Mutating an antibody Fv against a ModE repressor domain protein

The target is the C-terminal part of a ModE repressor domain protein from Campylobacterales.

Target sequence: MVVKVKTWIEDDSEHLIFGGGKTQVLELIDETGSISEASKKVGMNYKKAWTHIKILQEYIEDDLVVVNKGRESGGTTLTPKAKELILKYKQLEAEVKAYSTKRFQEIFIADGNVIHCTKDKQDV

Starting Fv, numbered sequentially along each chain: VH: QVQLVQSGAEVKKPGASVKVSCKAFGYTSTRYRIHWVRQAPGQGLEWVGWIRMNSGKTNYAQKFQGRVTMTRDTSISTAYMELSRLRSDDTAVYYCARQDAEEPYLLIWGQGTMVTVSS VL: DIQMTQSPSSVSASVGDRVTIACRASESIDFHVNWYQQRPGKAPQLLIYAADDLQSGVPSRFSGSGSGTDFTLTINSLQPEDFATYYCQQIFRDPWTFGGGTKLEIK

In silico complex, binder last:
Amino acid sequence: MVVKVKTWIEDDSEHLIFGGGKTQVLELIDETGSISEASKKVGMNYKKAWTHIKILQEYIEDDLVVVNKGRESGGTTLTPKAKELILKYKQLEAEVKAYSTKRFQEIFIADGNVIHCTKDKQDV
Amino acid sequence: QVQLVQSGAEVKKPGASVKVSCKAFGYTSTRYRIHWVRQAPGQGLEWVGWIRMNSGKTNYAQKFQGRVTMTRDTSISTAYMELSRLRSDDTAVYYCARQDAEEPYLLIWGQGTMVTVSS
Amino acid sequence: DIQMTQSPSSVSASVGDRVTIACRASESIDFHVNWYQQRPGKAPQLLIYAADDLQSGVPSRFSGSGSGTDFTLTINSLQPEDFATYYCQQIFRDPWTFGGGTKLEIK
Repeated sequence: MVVKVKTWIEDDSEHLIFGGGKTQVLELIDETGSISEASKKVGMNYKKAWTHIKILQEYIEDDLVVVNKGRESGGTTLTPKAKELILKYKQLEAEVKAYSTKRFQEIFIADGNVIHCTKDKQDV
Repeated sequence: QVQLVQSGAEVKKPGASVKVSCKAFGYTSTRYRIHWVRQAPGQGLEWVGWIRMNSGKTNYAQKFQGRVTMTRDTSISTAYMELSRLRSDDTAVYYCARQDAEEPYLLIWGQGTMVTVSS
Repeated sequence: DIQMTQSPSSVSASVGDRVTIACRASESIDFHVNWYQQRPGKAPQLLIYAADDLQSGVPSRFSGSGSGTDFTLTINSLQPEDFATYYCQQIFRDPWTFGGGTKLEIK
């Protein structure tokens, strides 16, 4: 059995600021140099991808991408701030997953009162 | 509802300065920019610059660099635009307009402030 | 700075007519164009954003189109309240420059 966790960050009005989806788009921009290619790879509408980037830039009050003129393909690069945000989000995500996995084992498995592993073939 | 209310009309002489205020009502977040846009009589819209209400960071059109200063007071949800060394061609209606963090456009506009520069 | 060139500078039309207003950017700005309506003595009001997305509450007779450098605003079946000045604006890069405006006058 594997515990799954999703994390995202909202403002006080429940507006999404940052999460796994926005992180993935930024990573793909870094890889491809193109918002268009990144959006295609995640199956996201191109204008929606741009909107997500603009919204995040407003929340952090800094640029996340630089769009360069006169390019072949890949006219977009990440700023240092964008790379920092990706690393920090992935650190948060990894720590939450590690903690949840540990607590699942302690609360549900090691405590001896709920879920049995399939190897032991017990009722749940 | 959400609205922007600007200070009243001003008459100035060449060489003076003017400071226009723009107070936001009906919204408590500071996650927005106030853009300033002016319109000379019978002319089009001209972008002056913006200020981020949260950080106070500004960006000015090159034409106004060195003559414009934008400030804000978040405790009263008010943005200010000060234009110095006024000339007769600075005569215009000065609008403030709000760009919310979620929106790539100017939806909420102030009523405009007429600034007249005459000798 | 990205220059936005609007044409025509003015147009005379009758209620019920179809009007098209053009806006050209000095460089490719993808879909990053907004359109505003300004009635005499009033602040501008948003009509269209992202080249072709209609703002909430704006009548469906307004439409936007274009990408890259060439954009249009179309008004189908003009109404009396549509006689105003129209501005395009690019928001691809600071400064967020406006077109020169198109004044729509009743014939």

All structures and binding outcomes here are computed predictions, not measurements.

1. The starting design, our first template, receives VH S55G and VL F92T. VH Ser55 hydrogen-bonds to target Glu61, and VL Phe92 grazes target Val67. The predicted call is sharply reduced binding. The variant cannot be placed reliably on the target. Either shortened side chain could be responsible.

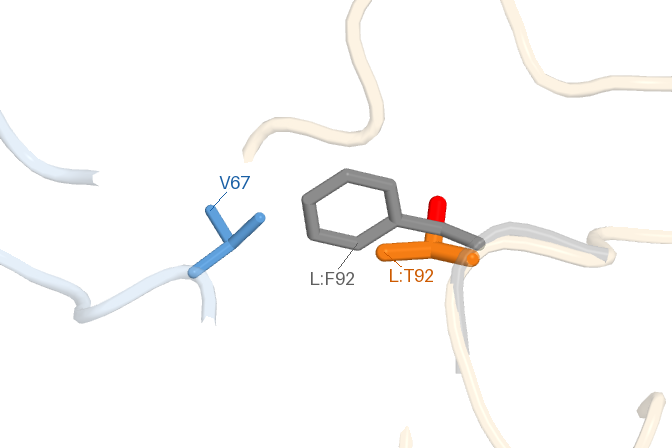
VL F92T near target Val67, overlaid on the template's pose, with the old side chain gray, the new orange and the target blue. Throughout, dashed lines are the polar contacts of just the one model drawn; the description keeps to bonds found in a majority of the models.

2. Next come VH L107I and VL H32F. VH Leu107 makes no steady contact, while VL His32 rests against target Trp50 and hydrogen-bonds to Lys54. Against the template, the pair is predicted to give a far poorer binder. No dependable pose emerges. Phenylalanine cannot form that hydrogen bond, but its effect is not isolated.

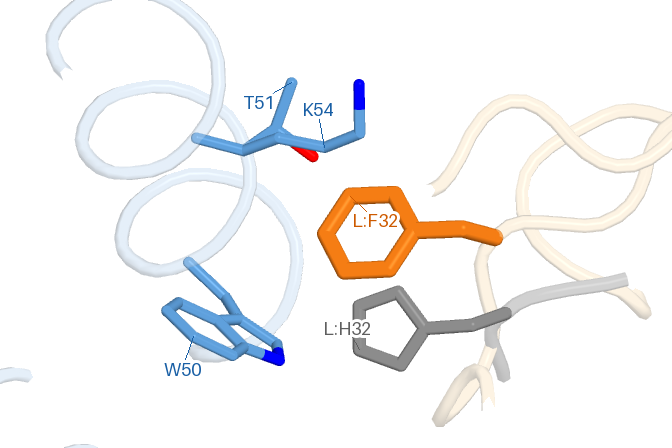
VL H32F with target Trp50, Thr51 and Lys54.

3. VH A101P alters a residue touching target Tyr59, and VL D30E lengthens one hydrogen-bonded to target Tyr46. In this variant, the modelled hold on the target is much weaker. Its placement is uncertain. Proline may constrain CDR-H3, or glutamate may overreach its partner.

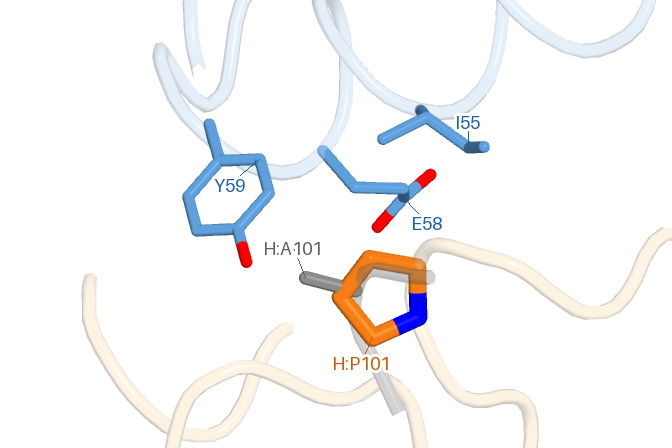
VH A101P with target Ile55, Glu58 and Tyr59.

4. This round pairs VH R31E with VL D53N. VH Arg31 lies against target Tyr59, and VL Asp53 forms a salt bridge with target Lys47. Predicted binding deteriorates greatly, leaving no trustworthy contacts to read. Plausible causes are a negative charge near target Asp11 and the loss of one beside target Lys47.

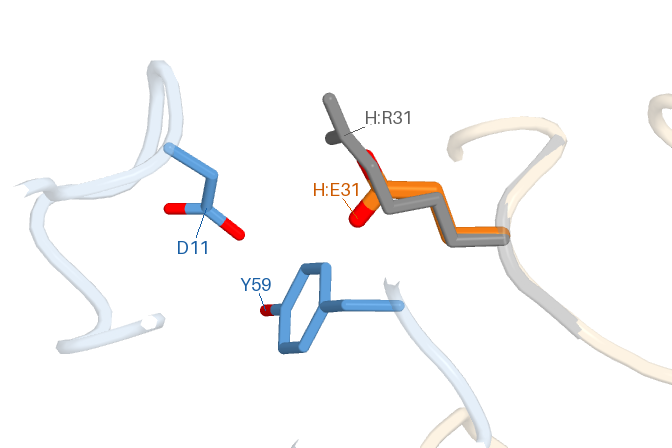
VH R31E with target Asp11 and Tyr59, overlaid on the template's pose.

5. VH R31W alone replaces the same arginine beside target Tyr59. The prediction is a large drop in binding. No clear pose is found, so we can only suspect that the bulky, rigid indole fits poorly.

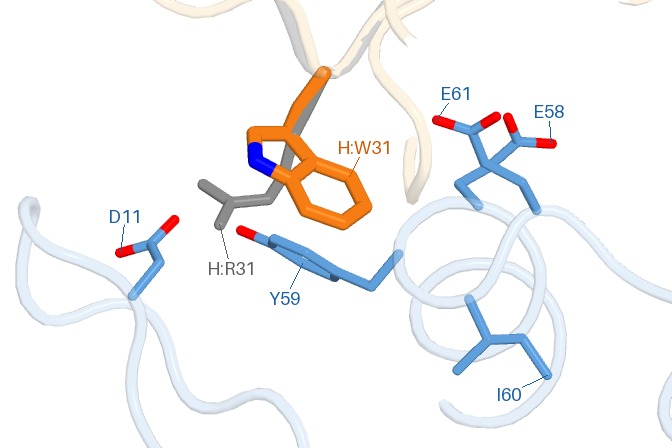
VH R31W with target Asp11, Glu58, Tyr59 and Glu61, overlaid on the template's pose.

6. Consider VH E102Y with VL W96Y. VH Glu102, in CDR-H3, hydrogen-bonds to target His15 and Tyr59 and sits near target Asp11. VL Trp96 has no steady contact. The pair is predicted to make a better binder and becomes the template. VH Tyr102 packs against target His15 and Tyr59, VH Pro104 meets target Lys54 and Ile55, and VH Arg31 bridges to target Glu61, although VL His32 loses its hydrogen bond. Relief of repulsion from target Asp11 may help, but the mutations share the credit.

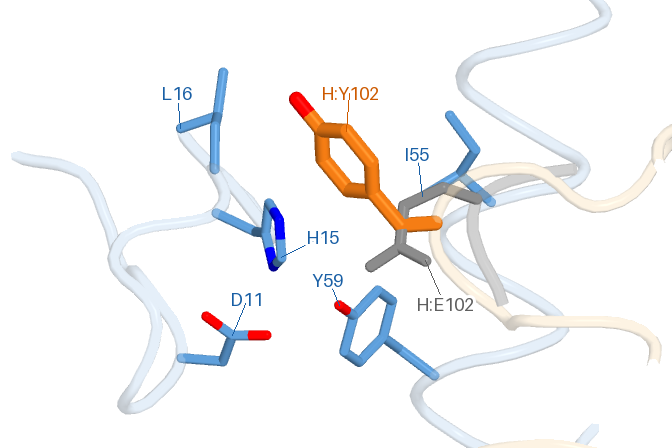
VH E102Y with target Asp11, His15, Ile55 and Tyr59.

7. VH Y102E removes the ring touching target His15 and Tyr59, while VL H32F changes the one against target Trp50. The computed hold is weaker. The pose shifts: VH Glu102 pairs with target Lys22, VL Phe32 touches target Trp50, Thr51 and Lys54, and VH Arg31 leaves target Tyr59 and Glu61. The new contacts apparently fail to repay those lost.

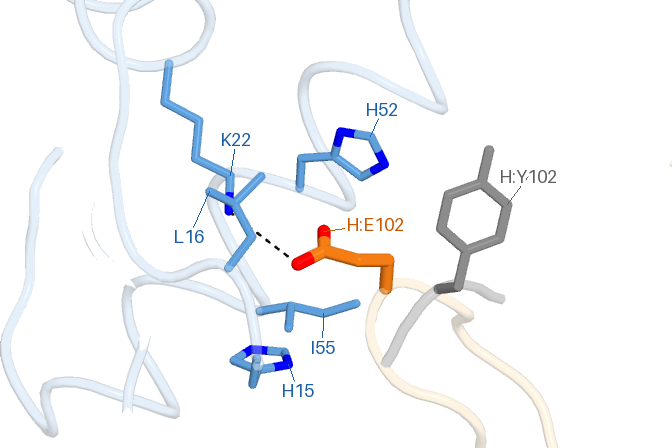
VH Y102E with target His15, Lys22 and His52, the template overlaid on the variant's pose.

8. VH Y27G and VH R31L both fall in CDR-H1. Tyr27 has no steady contact, while Arg31 touches target Tyr59, hydrogen-bonds to its backbone and bridges to target Glu61. Modelled binding deteriorates markedly. VH Leu31 keeps only the packing, and VH Pro104 loses target Lys54 and Ile55. Leucine may compensate poorly for the polar contacts, or glycine may loosen the loop.

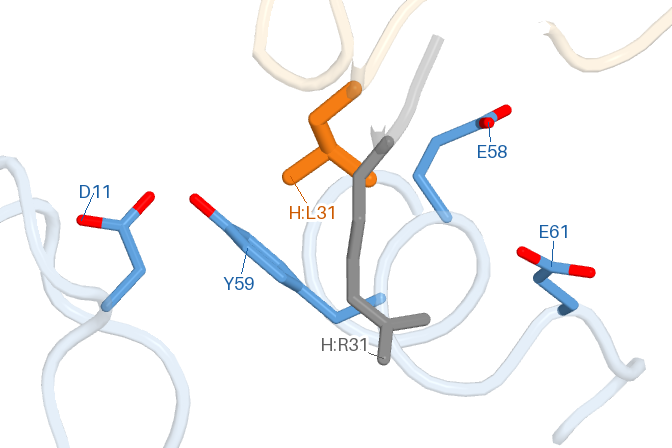
VH R31L with target Asp11, Glu58, Tyr59 and Glu61.

9. VH R31F alone exchanges that arginine, with its links to target Tyr59 and Glu61. The predicted call is enhanced binding, and this variant becomes the template. VH Phe31 packs against target Tyr59 without the polar contacts, VH Tyr102 leaves that tyrosine, and VH Arg52 gains a hydrogen bond to the backbone of target Glu58. A single flat ring probably suits this spot, though tryptophan was tried on a different template.

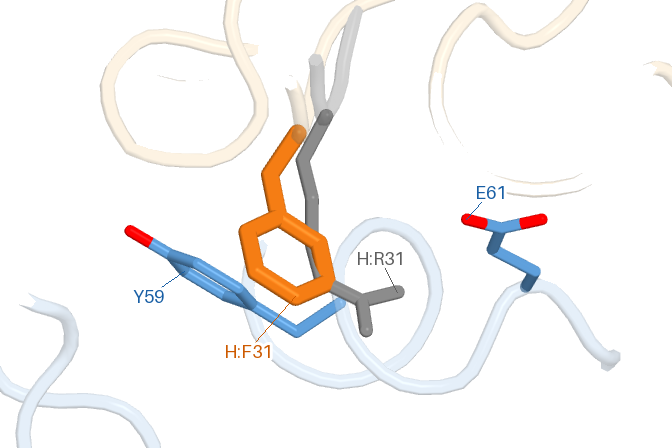
VH R31F with target Tyr59 and Glu61.

10. VH S55L replaces a hydrogen-bond partner of target Glu61, and VL D52N a salt-bridge partner of target Lys47. The pair is predicted to leave binding about unchanged, so the template stays. VH Leu55 now leans on target Glu61, and VL Asn52 hydrogen-bonds to target Lys47. Both keep their partners, which may explain the tolerance.

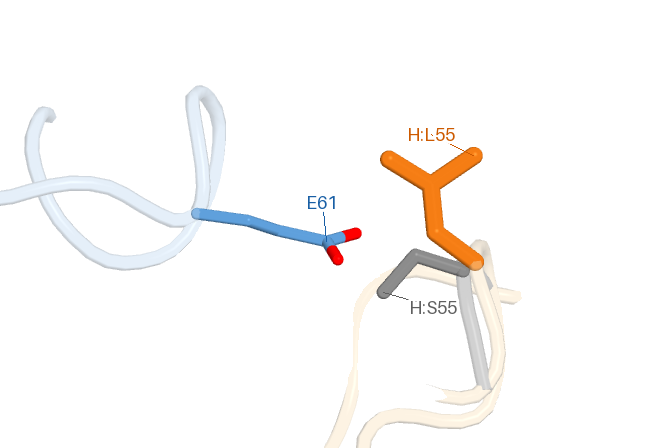
VH S55L with target Glu61.

11. VH Y27Q and VH E103N change loop residues without steady target contacts. The modelled hold is stronger, and both mutations enter the template. Neither new residue engages the target, so direct contacts do not explain the gain. Eased repulsion may contribute, since VH Arg33 and VL Arg93 no longer sit close to target Lys54 and Lys69, respectively.

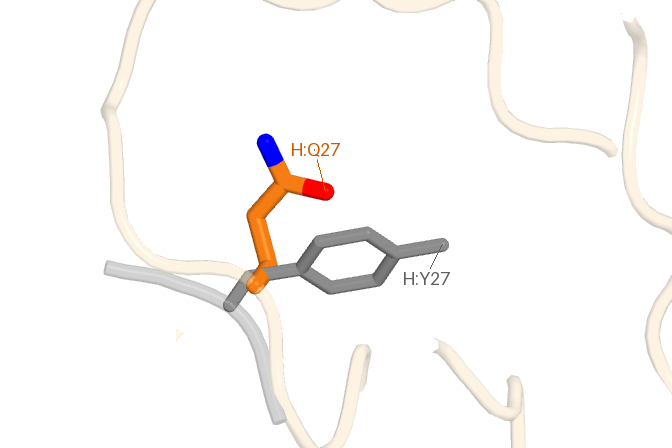
VH Y27Q, with no target residue near enough to draw.

12. VH R52N shortens a CDR-H2 residue that forms a salt bridge with target Glu58 and touches Glu61. Predicted binding deteriorates severely. VH Asn52 hydrogen-bonds to target Glu61, but the bridge is gone, VH Asn54 loses its hydrogen bond, and VH Ala101 leaves target Glu58 and Tyr59. Arginine's reach and charge seem to anchor this region.

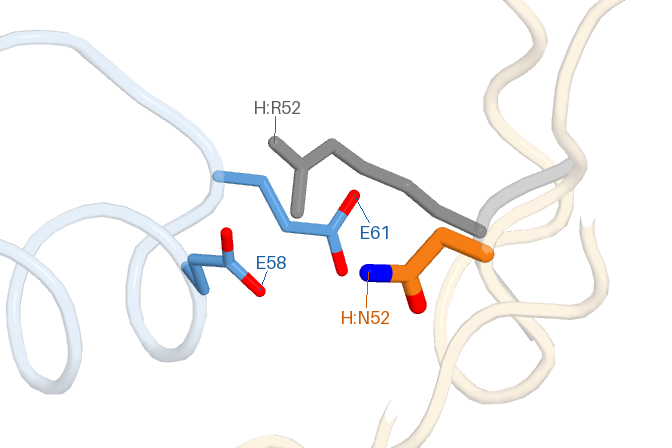
VH R52N with target Glu58 and Glu61.

13. VH F31R and VH Y102D replace the rings against target Tyr59 and His15, respectively. The computed call is greatly reduced binding. VH Arg31 recovers its earlier polar contacts, while VH Asp102 touches target Tyr59 instead of His15. Round 9 suggests that the arginine costs something, and an acid near target Asp11 may add to the loss.

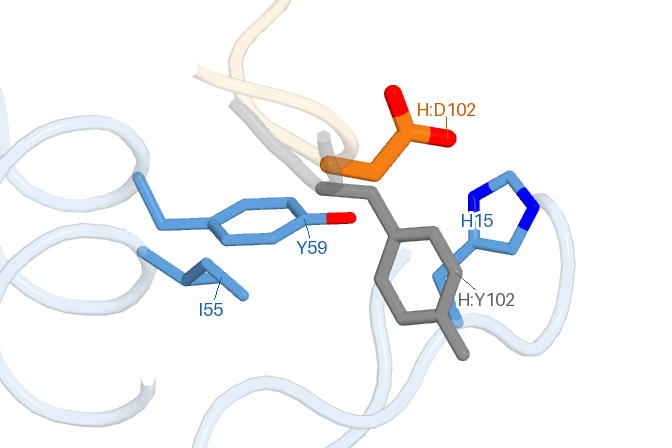
VH Y102D with target His15, Ile55 and Tyr59.

14. Take VH Y102F with VL F31I. VH Tyr102 touches target His15, and VL Phe31 spans target Tyr46, Lys47 and Trp50. Against the template, a much poorer binder is predicted. VH Phe102 touches target His15, Ile55 and Tyr59, but VL Ile31 loses target Tyr46 and VH Ala101 loses target Tyr59. The missing VL ring is a plausible cause, though the missing hydroxyl may also matter.

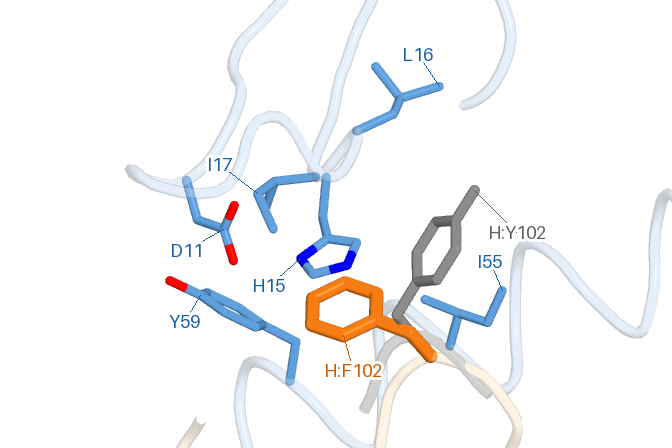
VH Y102F with target Asp11, His15, Ile55 and Tyr59.

The best design is the round 11 template, predicted to bind far better than the start. It carries VH Y27Q, R31F, E102Y and E103N, with VL W96Y.

Its sequence: VH: QVQLVQSGAEVKKPGASVKVSCKAFGQTSTFYRIHWVRQAPGQGLEWVGWIRMNSGKTNYAQKFQGRVTMTRDTSISTAYMELSRLRSDDTAVYYCARQDAYNPYLLIWGQGTMVTVSS VL: DIQMTQSPSSVSASVGDRVTIACRASESIDFHVNWYQQRPGKAPQLLIYAADDLQSGVPSRFSGSGSGTDFTLTINSLQPEDFATYYCQQIFRDPYTFGGGTKLEIK

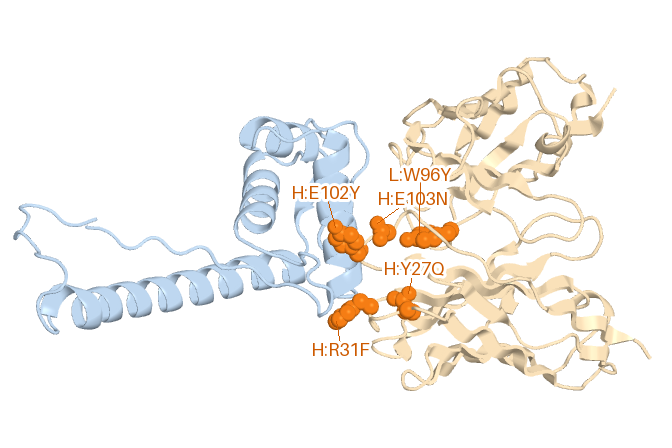
The final complex, with the target pale blue, the binder pale orange and side chains differing from the start as orange spheres.

Around target Glu58 and Glu61, the predictions favor a long, positive side chain at VH 52, accompanied by the VH Arg33 salt bridge and a hydrogen bond from VH Asn54. Target Tyr59 is best served by phenylalanine at VH 31. On the weaker evidence of paired mutations, they also favor tyrosine at VH 102 against target His15, and VL Asp30, Phe31 and His32 around target Tyr46 and Trp50. VL Asp52 and Asp53 complement target Lys47, although asparagine at VL 52 is tolerated together with leucine at VH 55.

The predictions argue most directly against tryptophan at VH 31 and asparagine at VH 52. With less certainty, they also discourage acids at VH 31 or 102, proline at VH 101, glycine at VH 27 or 55, and removing the ring at VL 31.